# Shaping a minibinder against a C40 family peptidase

A cysteine sits at the heart of this site, as befits a family of enzymes that use one to cut peptide bonds. The target was a C40 family peptidase from Gammaproteobacteria, possibly a single domain, and the binder was a 64-residue miniprotein. All structures here were modeled, and every binding outcome is a prediction, not a measurement.

Target sequence: MKDSLGKYGLVAAFTLLLGACANTPAPQGARTPGSESFRQHAVVEVPRFKIAEKSSSHATSEARHSVQLASHFARWKGTPYRFGGNSRSGIDCSGFVYVTFRDVLGITTPRTTAQLVKAGKRINEKQLSPGDLVFFNTGGRQRHVGIYIGDGKFMHASTSRGVVSSRLDSPYWARAYRESRRFLANRH

Starting binder: MEKKYYRLIFVDGEEVIISAENGKIEPIKGKWTKQIQRTVKDTMKNKDKDDYDVILEEIDLEEQ

Backbone model:
């Protein structure tokens, strides 16, 4: 019965309700009282979403983010530093975080370093993963921020060099290091 | 306008000393690359802002 209807129900495939309800005259929305809470019962889809999340490896996601971050760095390397900048013509340290997270990771972050240091989950330096933020005290109350990209390296907009990568274990950066934050673990 | 002298300290530890008078900036000491010049210019335009990656100190060269 349904097969013939589905076949051409074409024009009507839409479906007229044919009756099923009462057989069905129900205007499409009337058959089961729960039809409008279907969208609420999209909650049912939440379990599938969770299951899919479990089946996707964290290692696979980390590897994908690592590749994306490396590609992004290659495009941005050498971009001049500019206070308040948000573009390839000039960018500041928190601006580089903002554009990187938006364009590579699909995450909207706060725009300033002061806001960033209060956001996300605090992470120990020994537990850094690509995409984690690293914060430095480079003098007084000024703070600097970069993005960890693996292998002891972070990318950042340097005030003297523009967008570059640097090593966390260099004498200067190891001394300046203050804390790290993670936004990816809270992605969903 | 009176000539003033400034020390700037960048996030990676580089330092420069400049003079500023009537909007003209002259290097006194330190590296003077194109990026450093750009950063110095931006810093001097925005020296009253709170969110700096560059430390800016007015100094007096006659004391030393």
């Amino acid at each position: 019965m349904k097969d013939s209807l589905g076949k051409y129900g074409l024009v009507a495939a839409f479906t007229l309700l044919l009756g099923a309800c009462a057989n069905t005259p129900a205007p499409q929305g009337a058959r089961t009282p729960g039809s409008e809470s279907f969208r609420q019962h999209a909650v049912v889809e939440v379990p599938r979403f969770k299951i899919a999340e479990k089946s996707s490896s964290h290692a696979t996601s980390e590897a994908r983010h690592s590749v994306q971050l490396a590609s992004h760095f290659a495009r941005w390397k050498g971009t001049p530093y500019r206070f308040g900048g948000n573009s390839r013509s000039g960018i500041d340290c928190s601006g580089f975080v903002y554009v990187t997270f938006r364009d590579v990771l699909g995450i909207t972050t706060p725009r300033t370093t002061a806001q960033l240091v209060k956001a996300g989950k605090r992470i120990n330096e020994k537990q850094l993963s690509p995409g984690d933020l690293v914060f430095f005290n480079t003098g007084g109350r000024q703070r600097h921020v970069g993005i960890y990209i693996g292998d002891g390296k972070f990318m950042h907009a340097s005030t003297s060099r523009g967008v570059v990568s640097s090593r966390l274990d260099s004498p200067y950066w190891a001394r300046a290091y203050r804390e790290s934050r993670r936004f990816l673990a809270n992605r969903h | 306008m009176e000539k003033k002298y400034y020390r700037l300290i960048f996030v990676d530890g580089e330092e420069v000393i400049i003079s500023a008078e009537n909007g003209k900036i002259e290097p006194i000491k330190g590296k003077w690359t194109k990026q450093i010049q750009r950063t110095v210019k931006d810093t001097m335009k925005n020296k009253d802002k709170d969110d700096y990656d560059v430390i800016l100190e007015e100094i007096d060269l006659e004391e030393q």

Each mutant was built on the best design so far, the baseline, and compared with it. Positions up to 64 below belong to the binder, and higher numbers to the target.

## 1. Positions 10 and 38

Predicted binding after F to S at position 10 and R to E at position 38 fell sharply. F10, in the first strand, had rested against target T159 and S160, and R38, in the helix, against P80. The mutant had no reliable placement on the target. Losing the aromatic ring, reversing the charge, or both could have been responsible.

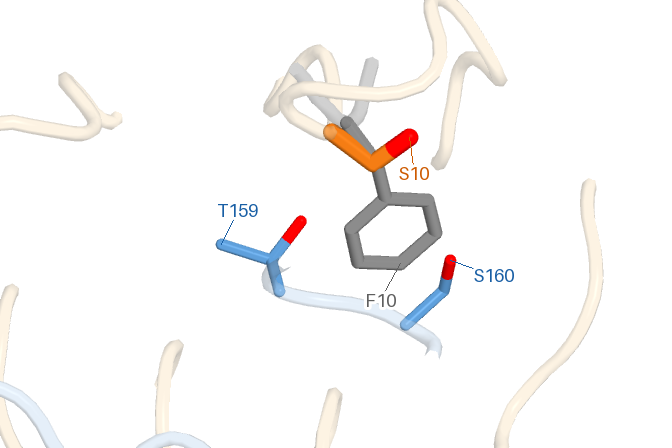
F to S at position 10 beside target T159 and S160, with the old side chain gray, the new one orange and target residues blue. Only one of the repeated predictions is pictured each time, with dashes for its possible hydrogen bonds; a bond that most other predictions lack is treated as absent in the text.

## 2. Position 13

G to Q at position 13 appeared to impair binding in the model. The backbone of G13, in the second strand, had formed a hydrogen bond with target Y172. Glutamine touched that tyrosine but lost the bond, suggesting that a side chain here obstructs the backbone's close approach.

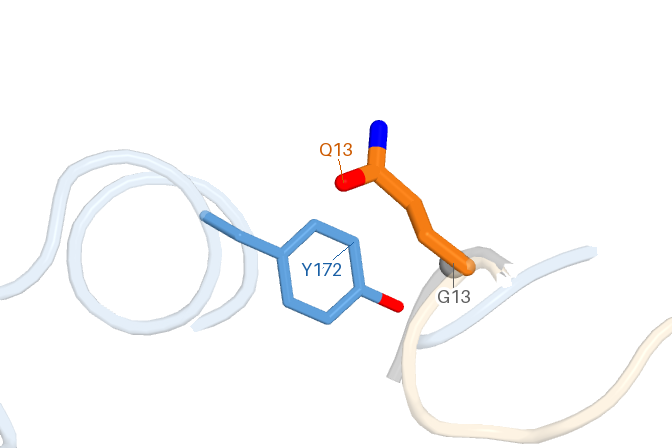
G to Q at position 13, with target Y172.

## 3. Positions 10 and 52

The binder carrying F to Y at position 10 and Y to K at position 52 was predicted to underperform the baseline badly. No dependable complex emerged. Tyrosine added a hydroxyl to the ring lying on target T159 and S160, while lysine replaced a loop aromatic that had leaned on F83. Their effects could not be separated.

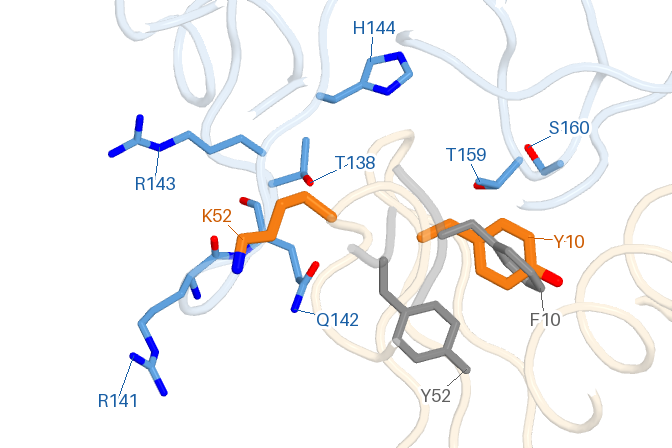
F to Y at position 10 and Y to K at position 52, overlaid on the baseline near target R141, Q142, R143, T159 and S160.

## 4. Position 14

Judged against the baseline, E to K at position 14 gave greatly diminished predicted binding. E14, in the second strand, had contacted target S160, and with lysine the model could not settle on an arrangement. The neighboring target residue is R161, so a positive charge may be unwelcome here.

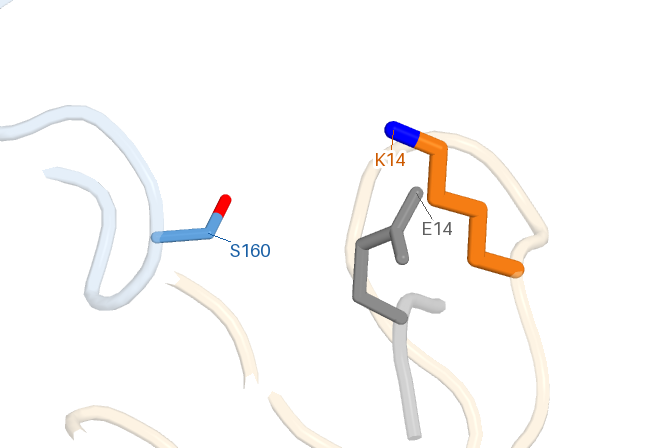
E to K at position 14, with target S160.

## 5. Positions 51 and 52

For D to N at position 51 with Y to M at position 52, the prediction was favorable. Both original loop residues had touched target F83. N51 kept that contact without the negative charge, while M52 only grazed R141, Q142 and R143. These contacts did not clearly explain the gain, but the pair entered the baseline.

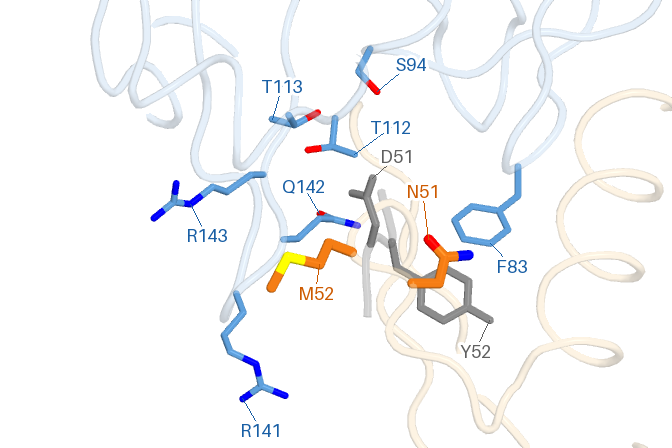
D to N at position 51 and Y to M at position 52, near target F83, R141, Q142 and R143.

## 6. Positions 35 and 39

With Q to Y at position 35 and T to Y at position 39, the complex was expected to be far weaker. On the helix, Q35 had nestled among target P80, Y81, S160 and R161, hydrogen bonding to the Y81 backbone. T39 had bonded to the T159 backbone. The mutant lacked a convincing fit, perhaps because bulky rings could not reproduce these close polar contacts.

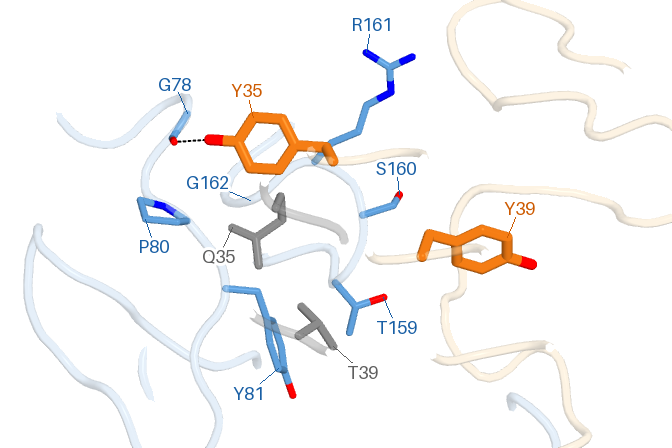
Q to Y at position 35 and T to Y at position 39, near target P80, Y81, T159, S160 and R161.

## 7. Positions 10 and 36

Modeled binding after F to A at position 10 and I to F at position 36 dropped steeply. F10 and the helix residue I36 had both met target S160, and the mutant's placement was uncertain. Adding a ring to the helix evidently did not make up for removing one from the strand.

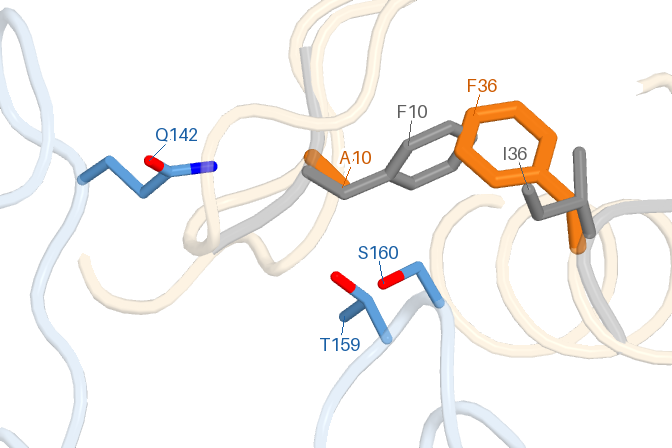
F to A at position 10 and I to F at position 36, overlaid on the baseline near target Q142, T159 and S160.

## 8. Positions 10 and 36 again

F to Y at position 10 with I to W at position 36 appeared to impair modeled binding severely. Both side chains grew beside target S160, and no trustworthy complex formed. Crowding is a plausible cause, though it cannot be pinned on either residue.

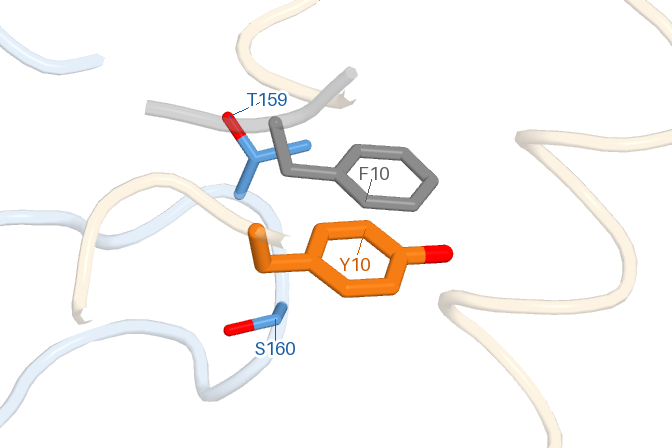
F to Y at position 10, with target T159 and S160.

## 9. Positions 53 and 54

The mutant with D to R at position 53 and V to M at position 54 fell far short of the baseline in predicted binding. In the loop, D53 had hydrogen bonded to target Y81 and, through the backbone, to Q142, while V54 touched T159. Arginine might have complemented the nearby target D92, yet the model found no secure docking. The longer side chains may not have fitted.

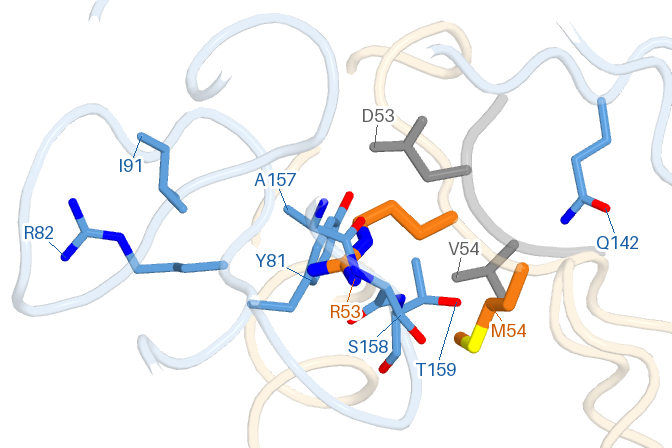
D to R at position 53 and V to M at position 54, overlaid on the baseline near target Y81, Q142 and T159.

## 10. Positions 21 and 55

Relative to the baseline, E to K at position 21 with I to K at position 55 conferred improved predicted binding. Position 21, in the second strand, made no lasting target contact before or after. In the fourth strand, I55 had touched target G139 and Q142, and K55 retained only G139. The contacts offered no explanation for the gain. Both lysines were carried forward.

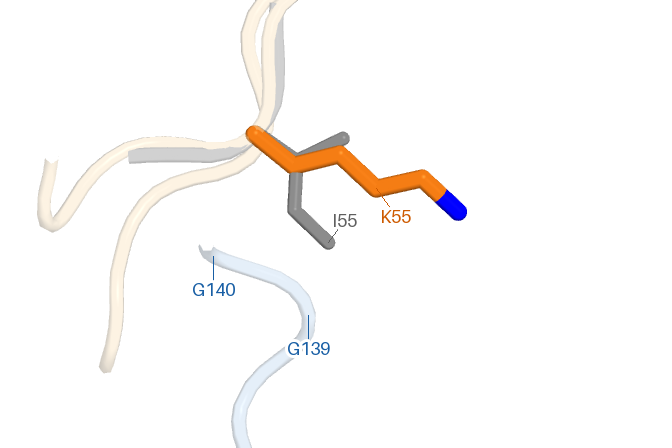
I to K at position 55, with the designs superimposed beside target G139 and G140.

## 11. Positions 13 and 52

For G to A at position 13 with M to L at position 52, the forecast was strongly unfavorable. Like glutamine earlier, alanine touched target Y172 but lost the backbone hydrogen bond. M52 had by now formed a backbone-to-backbone bond with R141, whereas L52 merely brushed F83 and Q142. The bond from N51 to Q142 and the contact of K55 with G139 also vanished, so two separate parts of the interface seem to have loosened.

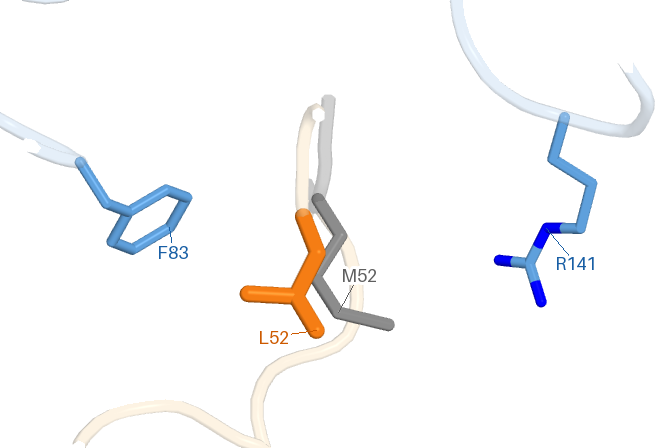
M to L at position 52, with target F83 and R141.

## 12. Positions 10 and 42

The mutant bearing F to Y at position 10 and D to N at position 42 was predicted to bind much less tightly. D42, on the helix, had touched target F83 and hydrogen bonded to its backbone, where a neutral amide may be a poorer partner. The complex could not be placed reliably, as with every mutant carrying Y10 beside T159 and S160, so asparagine's share was unclear.

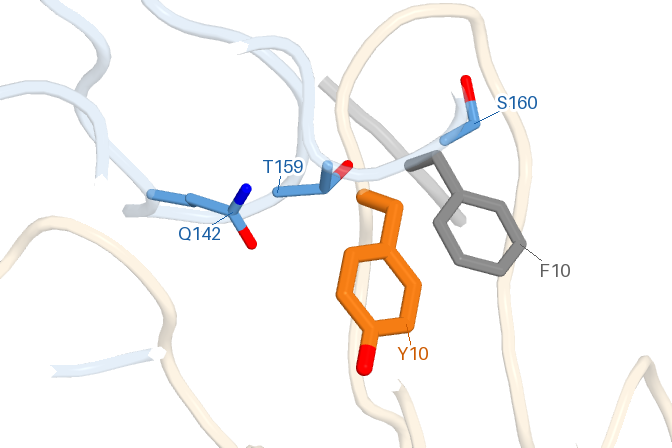
F to Y at position 10, with target Q142, T159 and S160.

## 13. Positions 53 and 54 again

Computed binding after D to Y at position 53 and V to L at position 54 was reduced. Y53 reached target D92, Q142 and the cysteine, C93, and hydrogen bonded to S94. However, the bonds from D53 to Y81 and Q142 were gone, as was that from N51 to Q142. L54 stayed against T159. The new contacts apparently did not repay the lost ones.

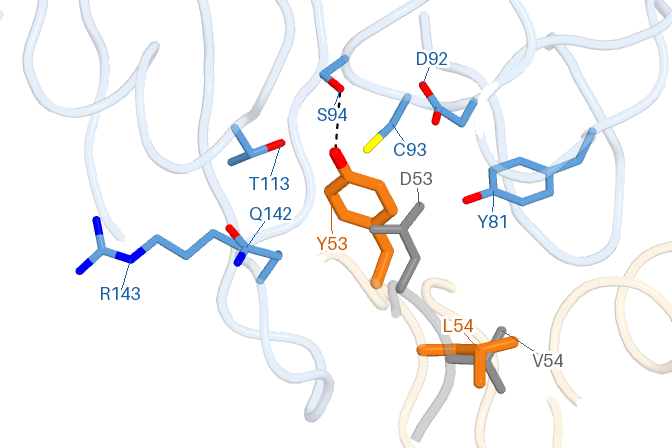
D to Y at position 53 and V to L at position 54, near target Y81, D92, C93, S94 and Q142.

## 14. Position 12

D to E at position 12 appeared to enhance binding in the model. In the loop between the first two strands, D12 had hydrogen bonded to target S158 and S160, formed a salt bridge with R161 and touched W173. Glutamate kept all of this and also lay against H156 and S158, while binder E14 gained a hydrogen bond to S160. The extra methylene probably filled the space better while preserving the charge. E12 joined the baseline.

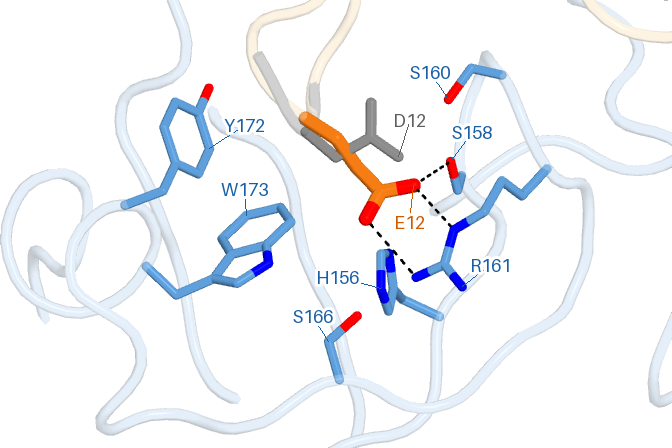
D to E at position 12, among target H156, S158, S160, R161 and W173.

## 15. Position 53

The binder carrying D to L at position 53 was predicted to trail the baseline by a wide margin, and its position on the target became uncertain. Leucine cannot make the side-chain hydrogen bond that aspartate offered target Y81. Together with the arginine and tyrosine mutants, this suggested a need for a small polar group.

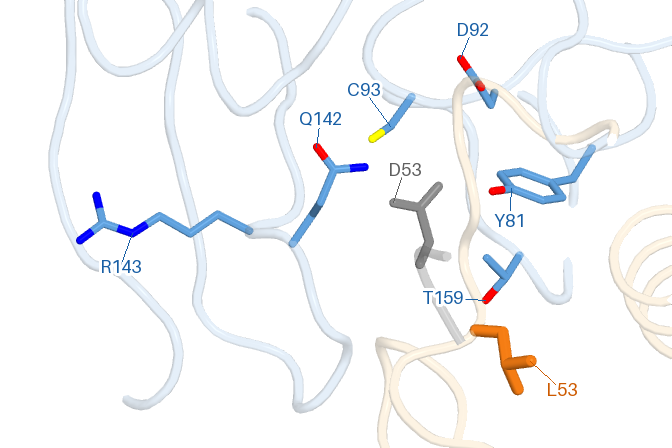
D to L at position 53, overlaid on the baseline near target Y81, D92, C93 and Q142.

## 16. Positions 11 and 42

Compared with the baseline, V to L at position 11 with D to W at position 42 greatly diminished predicted binding. In its loop, L11 kept valine's contacts with target T138, H144, S158 and T159 and added W173, but lost the backbone bond to Y172. W42 leaned on R82, giving up aspartate's salt bridge to it and the bond to the F83 backbone. Binder E12 shifted toward Y172 and W173, losing its bonds to S158 and S160. Added bulk seems to have displaced polar contacts.

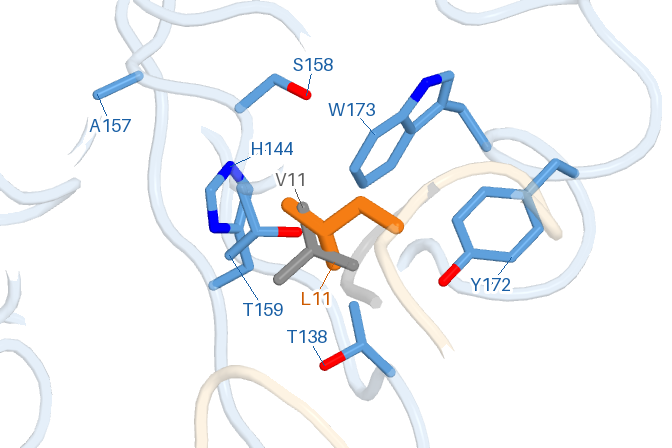
V to L at position 11, among target T138, H144, S158, T159, Y172 and W173.

## What this target wants

The best design was mutant 14, predicted to bind far better than the start, with a confidently modeled interface. It combined D to E at position 12, E to K at position 21, D to N at position 51, Y to M at position 52 and I to K at position 55.

Final binder: MEKKYYRLIFVEGEEVIISAKNGKIEPIKGKWTKQIQRTVKDTMKNKDKDNMDVKLEEIDLEEQ

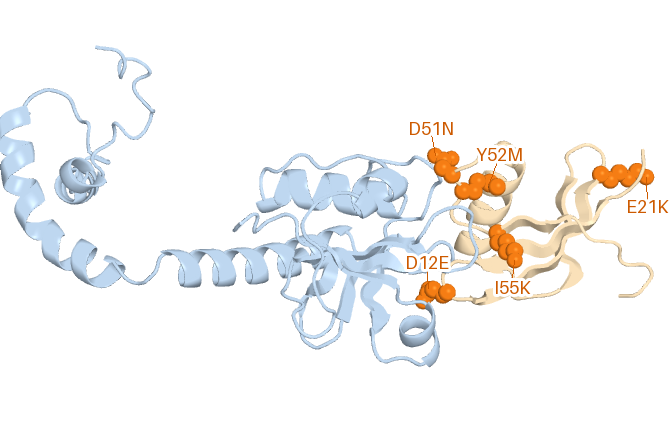
The final complex, with the target pale blue, the binder pale orange and the substituted side chains as orange spheres.

The predictions favor a close, polar fit around target S158 to R161. That means glutamate at binder position 12, an acid rather than lysine at 14, and glycine at 13, leaving the backbone free to reach target Y172. F10 and V11 look worth keeping as nonpolar neighbors, though neither was changed alone.

On the helix, the models favor Q35, T39 and D42, which hydrogen bond to the target backbone, with D42 also pairing with target R82 and I36 resting on S160. In the later loop, they favor N51 with M52 against target F83, and aspartate at 53 bonding to Y81. The lysines at 21 and 55 were favored only as a pair.

The things to avoid, on these predictions, are bulky aromatics on the helix face, a side chain at position 13, and extra contact bought at the cost of established hydrogen bonds.